Biochemist: The target is the CRISPR-associated endoribonuclease Cas2: MKNMRCIYVVYDIQDDGLRSNLANILLFYGLHRVQYSVFNGLISMEDKYNLLREINSLSIGKEDKIHIFDLCKNCMSNAIMIGKIDEGKEHIIF

The starting nanobody is: EVQLVESGGGLVQPGGSLRLSCAASGFTFSIYAMAWFRQAPGKEREFVAESDSDGITEYGASVVGRFTMSRDDSKNTVYLQMNSLRAEDTAVYYCAAAYLILKGGKLLYWGQGTLVTVSS

Here is the predicted structure of the unmutated complex.
Amino acid sequence: MKNMRCIYVVYDIQDDGLRSNLANILLFYGLHRVQYSVFNGLISMEDKYNLLREINSLSIGKEDKIHIFDLCKNCMSNAIMIGKIDEGKEHIIF
Amino acid sequence: EVQLVESGGGLVQPGGSLRLSCAASGFTFSIYAMAWFRQAPGKEREFVAESDSDGITEYGASVVGRFTMSRDDSKNTVYLQMNSLRAEDTAVYYCAAAYLILKGGKLLYWGQGTLVTVSS
């Protein structure tokens, strides 16, 4: 397997159109929405840098913020995740 | 102004070695992840190596065991030592700097590249 990274993207974007555009980009790279403004998933190193390029091209507003967390496997093994995604089913997203 | 300047490319025979350098300026080097990518003609950019701000290094599967990346924060420079070179390593090698917070700046900077040719 390629060098897979666990990526969290957390954002605060005021413009609805831009916020929807960012969400669509994150979905294209295979990330999943885990909270309203939080996406997470596994992404190759090549795709991580492609994602950074696409996010860098966005014209975010003065008050907008995007934080990206690139977590190692050990960091992920220590993560605590609470909640269920489907009825009777738990998803742990790395 | 941010600048990433690669150097050290050239012609080398199969089995040979080459050391690339990337000198950085215009940003706080110690908080950026630094990376090497390469692009052969007609192919997409391929991940070669990344050194995060803590110095932990990851390698692409095609180069692990043959290439070694290092960083020298005192010189704002990263290096790529390439050993046991093969024809398929022929590519333009690019240096990148990445910072994972977008708040009015840029997440990603690229150098102009340095050509490595592995040929008899």
């Amino acid at each position: 397997m390629k060098n897979m990274r666990c990526i969290y993207v957390v954002y605060d974007i005021q413009d609805d159109g831009l916020r929807s555009n960012l969400a669509n980009i994150l979905l294209f790279y295979g990330l999943h929405r885990v909270q309203y403004s939080v996406f997470n998933g596994l992404i190759s190193m090549e795709d991580k840098y492609n994602l950074l390029r696409e996010i860098n091209s966005l014209s975010i507003g003065k008050e907008d913020k995007i934080h990206i967390f690139d977590l190692c496997k050990n960091c992920m093994s220590n993560a605590i995740m609470i909640g269920k995604i489907d009825e009777g089913k738990e998803h742990i997203i790395f | 102004e941010v600048q990433l300047v690669e150097s050290g490319g050239g012609l080398v025979q199969p089995g040979g070695s080459l050391r690339l350098s990337c000198a950085a300026s215009g940003f706080t080097f110690s908080i950026y992840a630094m990376a090497w990518f390469r692009q052969a003609p007609g192919k997409e950019r391929e991940f070669v190596a990344e050194s995060d701000s803590d110095g932990i290094t990851e390698y692409g599967a095609s180069v692990v065991g043959r290439f070694t990346m290092s960083r020298d924060d005192s010189k704002n420079t990263v290096y790529l030592q390439m050993n046991s070179l093969r024809a398929e390593d022929t590519a333009v090698y690019y240096c990148a700097a990445a910072y994972l917070i977008l708040k009015g700046g840029k997440l990603l900077y690229w150098g102009q590249g340095t050509l490595v040719t592995v040929s008899s």

Structural biologist: All the structures and binding effects here are predicted by computation, not measured in a laboratory.

Biochemist: Numbering each chain sequentially, take Y59F/L100D/L107V in the binder. Y59 hydrogen-bonds through its backbone to target N3. In CDR3, L100 packs on target L52 and I68, and L107 on L52, I55 and N56. What happens?

Structural biologist: Predicted affinity decreases sharply, and no reliable pose emerges. Aspartate would put a charge against hydrophobic side chains and valine has less reach, though neither is tested alone.

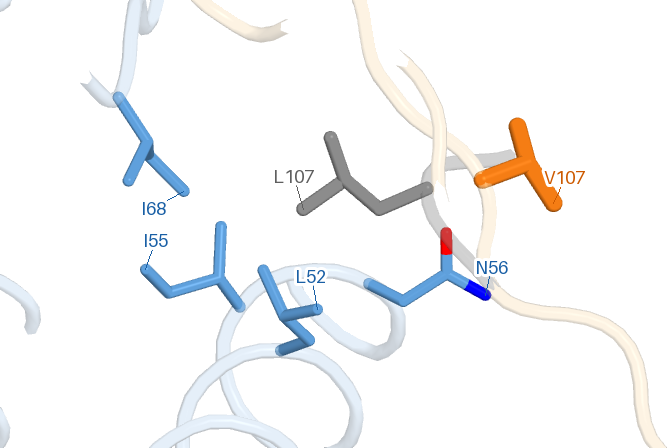
L107V laid onto the starting pose near target L52, I55, N56 and I68, with the old side chain gray, the new one orange and target residues blue. These views use one predicted model apiece and draw its polar contacts as dashes; the description keeps to bonds found in a majority of the models.

Biochemist: What about Y59F/L102I/L108M? Binder L102 sits against target I55, I60 and I66, and L108 against Y49, L52 and R53.

Structural biologist: That is expected to hurt. F59 keeps its backbone bond, but I102 loses target I55, and M108 gives up Y49 while gaining a backbone bond to N56. Thinner hydrophobic packing may be the cost.

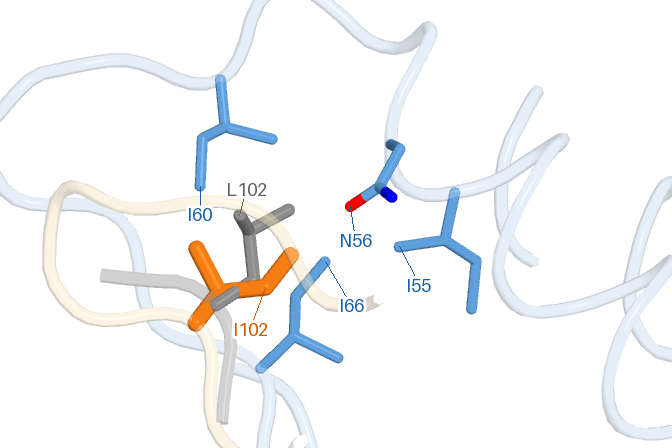
L102I with target I55, N56, I60 and I66.

Biochemist: And L100A/L102I/L107K? These three leucines cover target L52, I55, I60, I66 and I68, and all make backbone hydrogen bonds.

Structural biologist: The combination is predicted to be harmful. A100 and K107 retain only their backbone bonds, and I102 just grazes target I66. Backbone bonds apparently cannot make up for leaving that greasy surface uncovered.

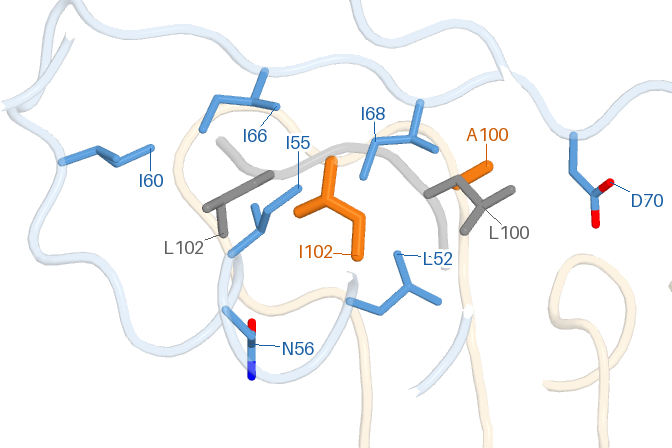
L102I and L100A with target L52, I55, I60, I66 and I68.

Biochemist: Next is L102R/K106P/L107M. Binder L102 pairs its backbone with target I66, K106 rests on N56, and L107 lies across L52, I55 and N56.

Structural biologist: Predicted affinity increases, and this becomes the baseline. R102 preserves the leucine's contacts and adds hydrogen bonds to the backbone of target I55, N56 and L58. Its long stem can pack while its tip probably caps the end of the helix. M107 also reaches target I68, while P106 only brushes N56. The mutations share the credit.

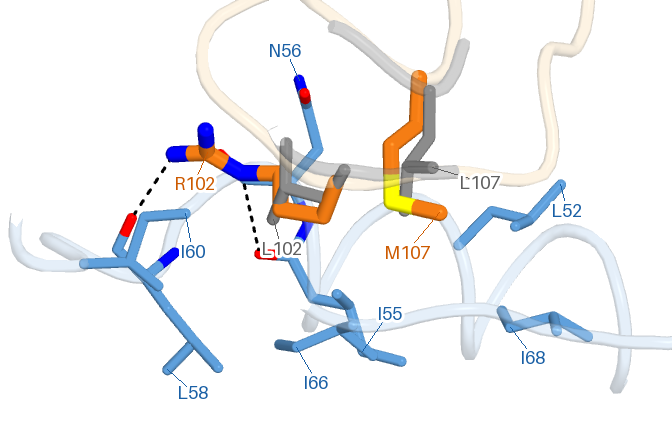
L102R and L107M with target L52, I55, N56, L58, I66 and I68.

Biochemist: From there, A35L/L100F/R102S? Binder A35, in CDR1, touches target Y49, L100 covers L52 and I68, and R102 bonds to the helix end.

Structural biologist: This is expected to hurt badly, with no dependable pose. Serine is too short to replace arginine's bonds, and the two enlarged residues may crowd the interface.

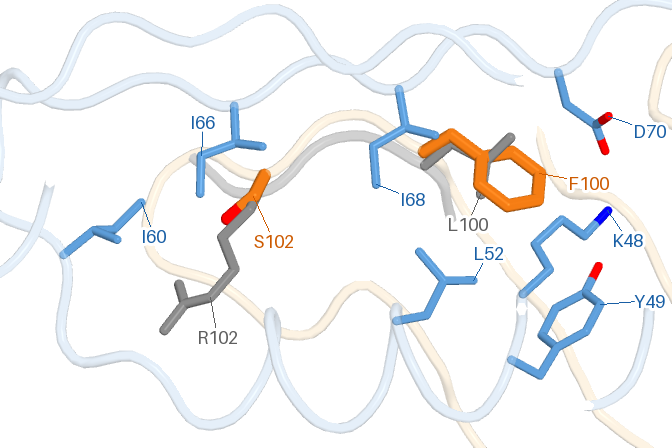
R102S and L100F with target Y49, L52, I60, I66 and I68.

Biochemist: How does E50Q/A96F/G104W fare? Binder E50, in CDR2, forms a salt bridge with target K48 and a hydrogen bond with Y49. A96 also meets Y49, and G104 skims I60.

Structural biologist: Predicted affinity falls steeply, and the binder cannot be placed with confidence. Glutamine cannot form the salt bridge, and phenylalanine may not fit beside target Y49.

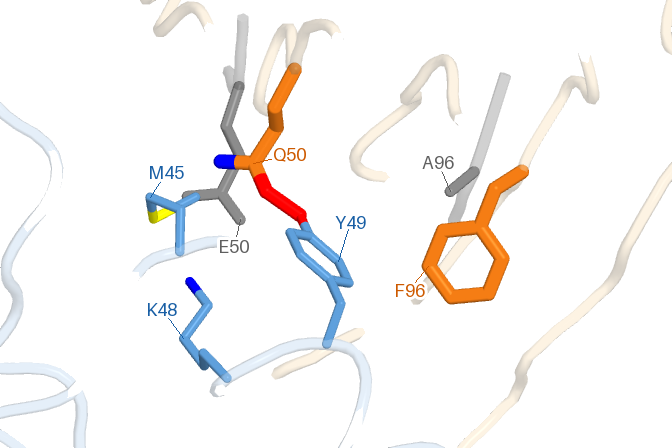
E50Q and A96F with target M45, K48 and Y49.

Biochemist: Consider E50Y/E58D/I101P. Binder E50 pairs with target K48 but also lies near the acidic D70. Binder E58 pairs with target R5, and I101 packs on H67.

Structural biologist: It is predicted to be very harmful, again without a trustworthy pose. Any relief of repulsion from target D70 seems outweighed. One salt bridge loses its charge, the other gets a shorter arm, and proline may distort CDR3.

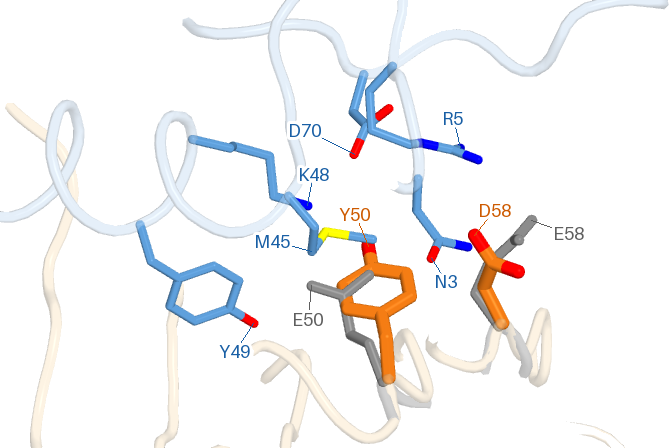
E50Y and E58D laid onto the baseline pose near target R5, K48, Y49 and D70.

Biochemist: What of A33L/L100F/K103L? Binder A33 grazes target Y49, L100 sits on L52 and I68, and K103 leans on K65.

Structural biologist: Expect it to hurt considerably. F100 adds contact with target K48 and L33 still only grazes Y49, but L103 has no stable partner. Binder R102 stops packing on target I55, and M107 on N56, so the larger ring may be nudging the loop out of place.

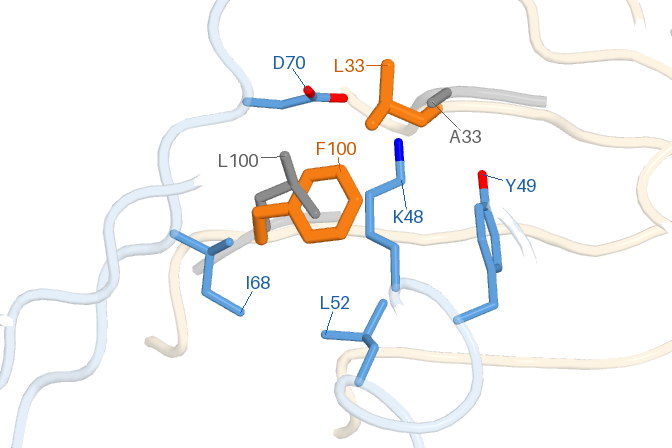
L100F and A33L with target K48, Y49, L52 and I68.

Biochemist: Now E50Y/E58D/P106V. The glutamates pair with target K48 and R5, while the proline hardly meets N56.

Structural biologist: Predicted affinity drops a long way, and no convincing pose appears. Binder I101 is intact this time, which casts suspicion on the two glutamate mutations without separating them.

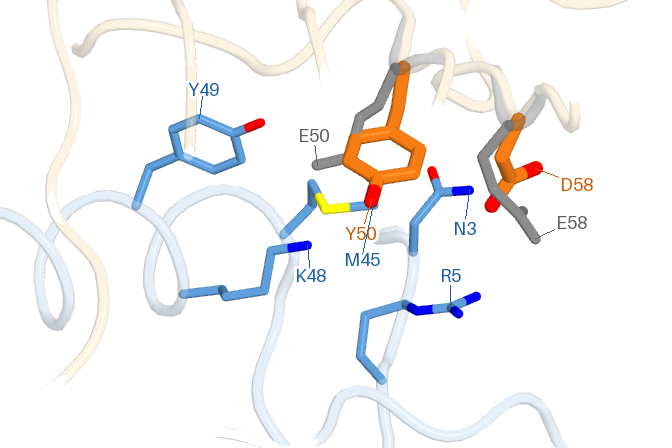
E50Y and E58D laid onto the baseline pose near target N3, R5, K48 and Y49.

Biochemist: And R102Y/P106G/M107F? Binder R102 and M107 both pack on target I55 and N56, with P106 at the fringe.

Structural biologist: These are predicted to be strongly harmful. Y102 keeps target I60 and the backbone pairing with I66, but loses the bonds to the helix end. F107 loses I68 and the backbone bond to N56. Rigid rings seem to suit this surface less than flexible chains do, and glycine may loosen the loop.

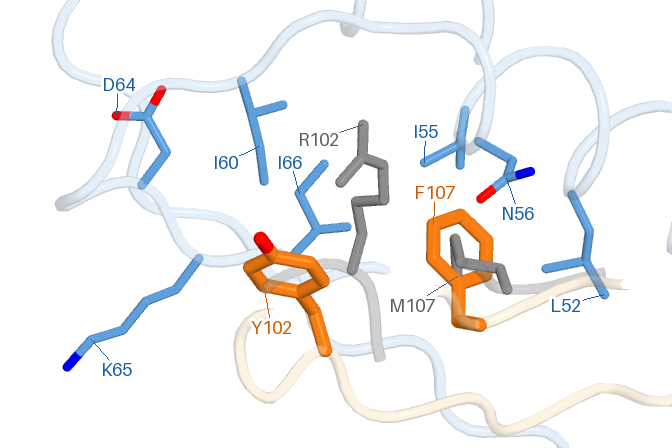
R102Y and M107F with target L52, I55, N56, I60 and I66.

Biochemist: Then Y59M/K103E/L108I? Binder Y59 bonds through its backbone to target N3, K103 touches K65, and L108 covers Y49, L52 and R53.

Structural biologist: This variant is predicted to be helpful and becomes the baseline. E103 stays against target K65 and adds a hydrogen bond to H67; an acid plausibly suits that lysine better than another positive charge. M59 and I108 keep their predecessors' contacts, while binder E58 and A61 gain hydrogen bonds to target N3. No mutation can be credited alone.

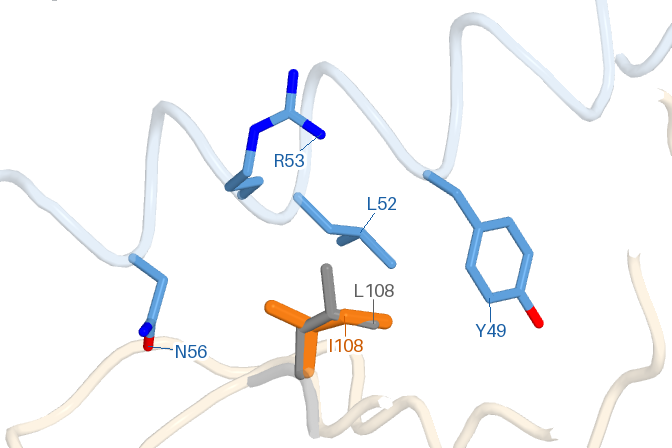
L108I with target Y49, L52, R53 and N56.

Biochemist: What does I56R/Y99H/G105V do? Binder I56 and Y99 have no lasting target contact, and G105 brushes target N56.

Structural biologist: It is predicted to be harmless, with affinity about level, so the baseline stays. Binder H99 grazes target L52, while R56 and V105 hold nothing steadily. M107 and E103 lose some packing, apparently at little net cost.

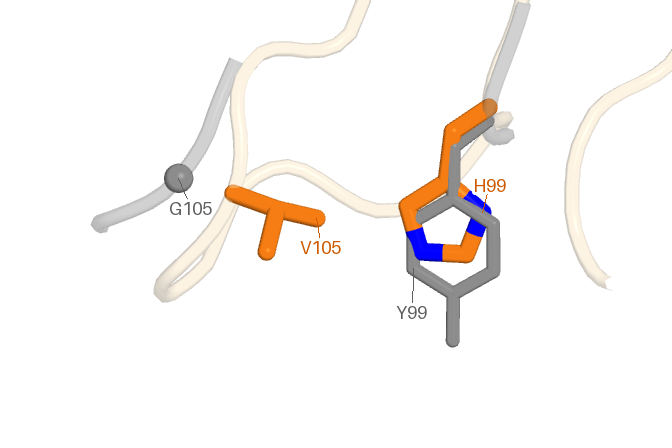
Y99H and G105V, with no target residue near enough to draw.

Biochemist: How about S53R/T57I/G105V? Binder S53 and T57, in CDR2, have no regular target partner, and G105 again just brushes target N56.

Structural biologist: Predicted affinity rises, so all three are carried forward. Binder R53 and I57 still have no steady partner, V105 barely reaches the target, and some packing is lost elsewhere. The contacts do not explain the gain.

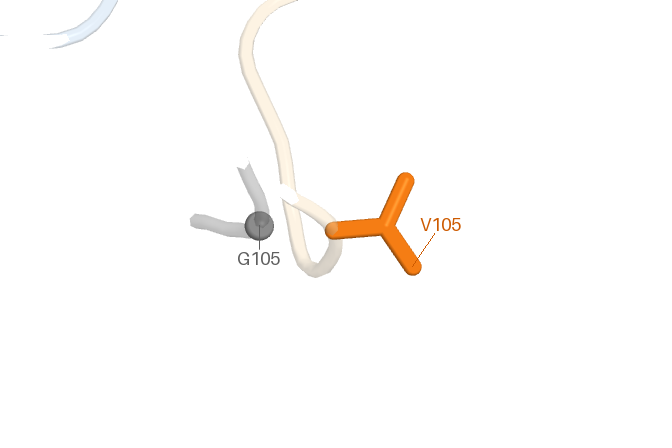
G105V, with no target residue near enough to draw.

Biochemist: On that baseline, A35G/P106F/I108L? Binder A35 and I108 both touch target Y49, and P106 skims N56.

Structural biologist: That is expected to hurt a great deal. F106 gains packing on target L52 and N56, and L108 adds target R53, but G35 loses Y49. Binder L100 also loses its backbone pairing with target I68, and I101 leaves H67. The new packing may come at the price of shifting CDR3.

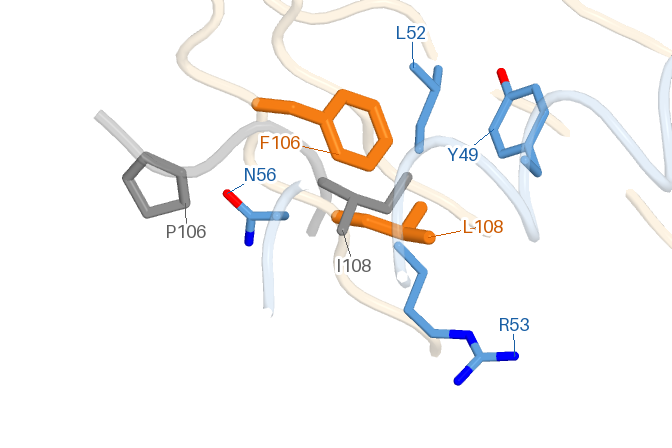
I108L and P106F with target Y49, L52, R53 and N56.

Biochemist: Take M59Y/R102I/M107P. Binder M59 bonds to target N3, R102 to the helix end, and M107 through its backbone to N56.

Structural biologist: A large decrease in affinity is predicted, and the pose is uncertain. Isoleucine has no polar tip, and proline has no backbone NH to donate, so both of these holds on the helix are probably compromised.

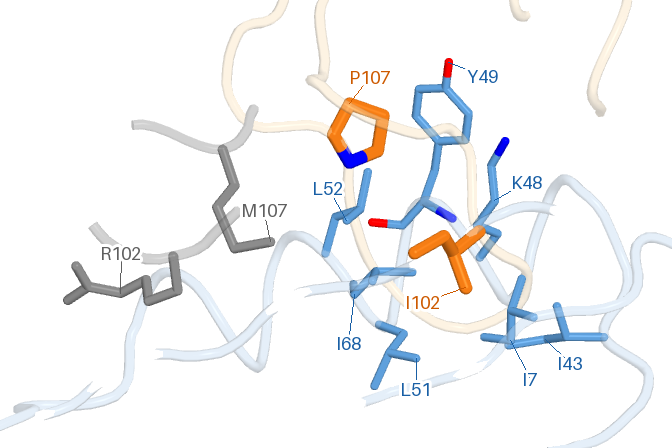
R102I and M107P laid onto the baseline pose, with target K48, Y49, L52 and I68.

Biochemist: And I101H/E103L/P106A? Binder I101 packs on target H67, while E103 and P106 now only graze K65 and N56, respectively.

Structural biologist: The set is predicted to be very harmful. A106 picks up target L52, but H101 loses H67, which L103 merely brushes. The backbone bonds from binder L100 to target I68 and from R102 to I55 also vanish. The original residues may help hold the loop's shape.

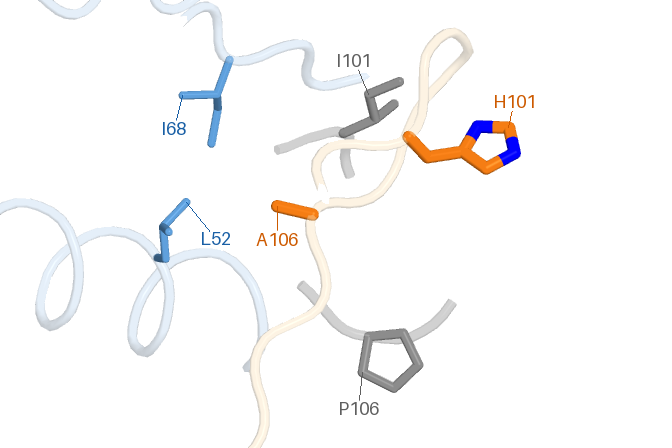
P106A and I101H with target L52 and I68, the old binder laid onto the new pose.

Biochemist: What about E50R/A98G/P106V? Binder E50 pairs with target K48 near D70, A98 packs on Y49, and P106 skims N56.

Structural biologist: Predicted affinity decreases greatly, leaving no reliable pose. Arginine might complement target D70, but it would face the positive K48, and glycine removes a methyl group from beside Y49.

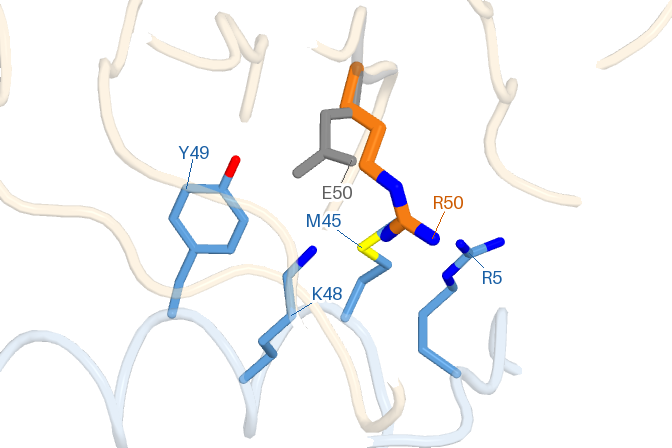
E50R laid onto the baseline pose near target R5, M45, K48 and Y49.

Biochemist: And E58L/Y99S/R102Q? Binder E58 bonds to target N3 and R5, Y99 grazes L52, and R102 grips the helix end.

Structural biologist: These are expected to hurt substantially. Binder L58 packs on target M45 but forfeits both polar interactions, and S99 still only grazes L52. Q102 keeps just target I60 and the backbone pairing with I66, probably lacking arginine's reach. Losing polar anchors at both sites is the likely cause.

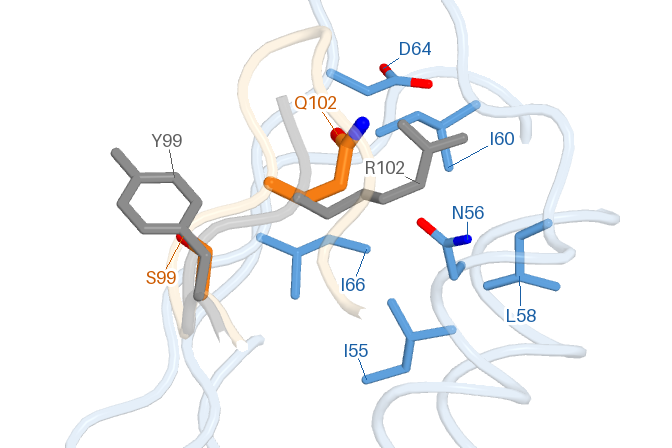
R102Q and Y99S with target I55, N56, L58, I60 and I66.

Biochemist: Which design comes out best overall?

Structural biologist: The one carrying S53R/T57I/Y59M/L102R/K103E/G105V/K106P/L107M/L108I. It has a confidently modelled interface and far higher predicted affinity than the start.

Its sequence is: EVQLVESGGGLVQPGGSLRLSCAASGFTFSIYAMAWFRQAPGKEREFVAESDRDGIIEMGASVVGRFTMSRDDSKNTVYLQMNSLRAEDTAVYYCAAAYLIREGVPMIYWGQGTLVTVSS

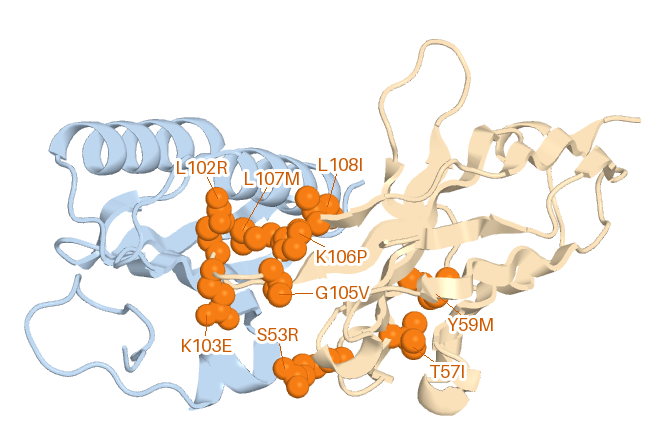
The whole final complex, with the target pale blue, the binder pale orange and side chains that differ from the start as orange spheres.

Biochemist: So what does this target want from a binder?

Structural biologist: The predictions favor a CDR3 that pairs its backbone with target I66 and I68 and covers the neighboring hydrophobic surface. That means leucine at binder position 100, isoleucine at 101 against target H67, and a flexible methionine at 107. Arginine suits 102, where it both packs and bonds to the backbone of target I55, N56 and L58.

They also favor surrounding target Y49 with the binder's small A35, A96 and A98, aromatic F37 and W110, and aliphatic I108, with F47 lying on target M45 and E46. Glutamates at binder 50 and 58 complement target K48 and R5, and the backbone at 59 and 61 holds target N3.

Since the mutations come in groups, the cautions are inferences. The predictions argue against replacing either of those glutamates or P106, putting rings at 100, 102 or 107, resizing the alanines around target Y49, and adding packing at the expense of the CDR3 backbone bonds.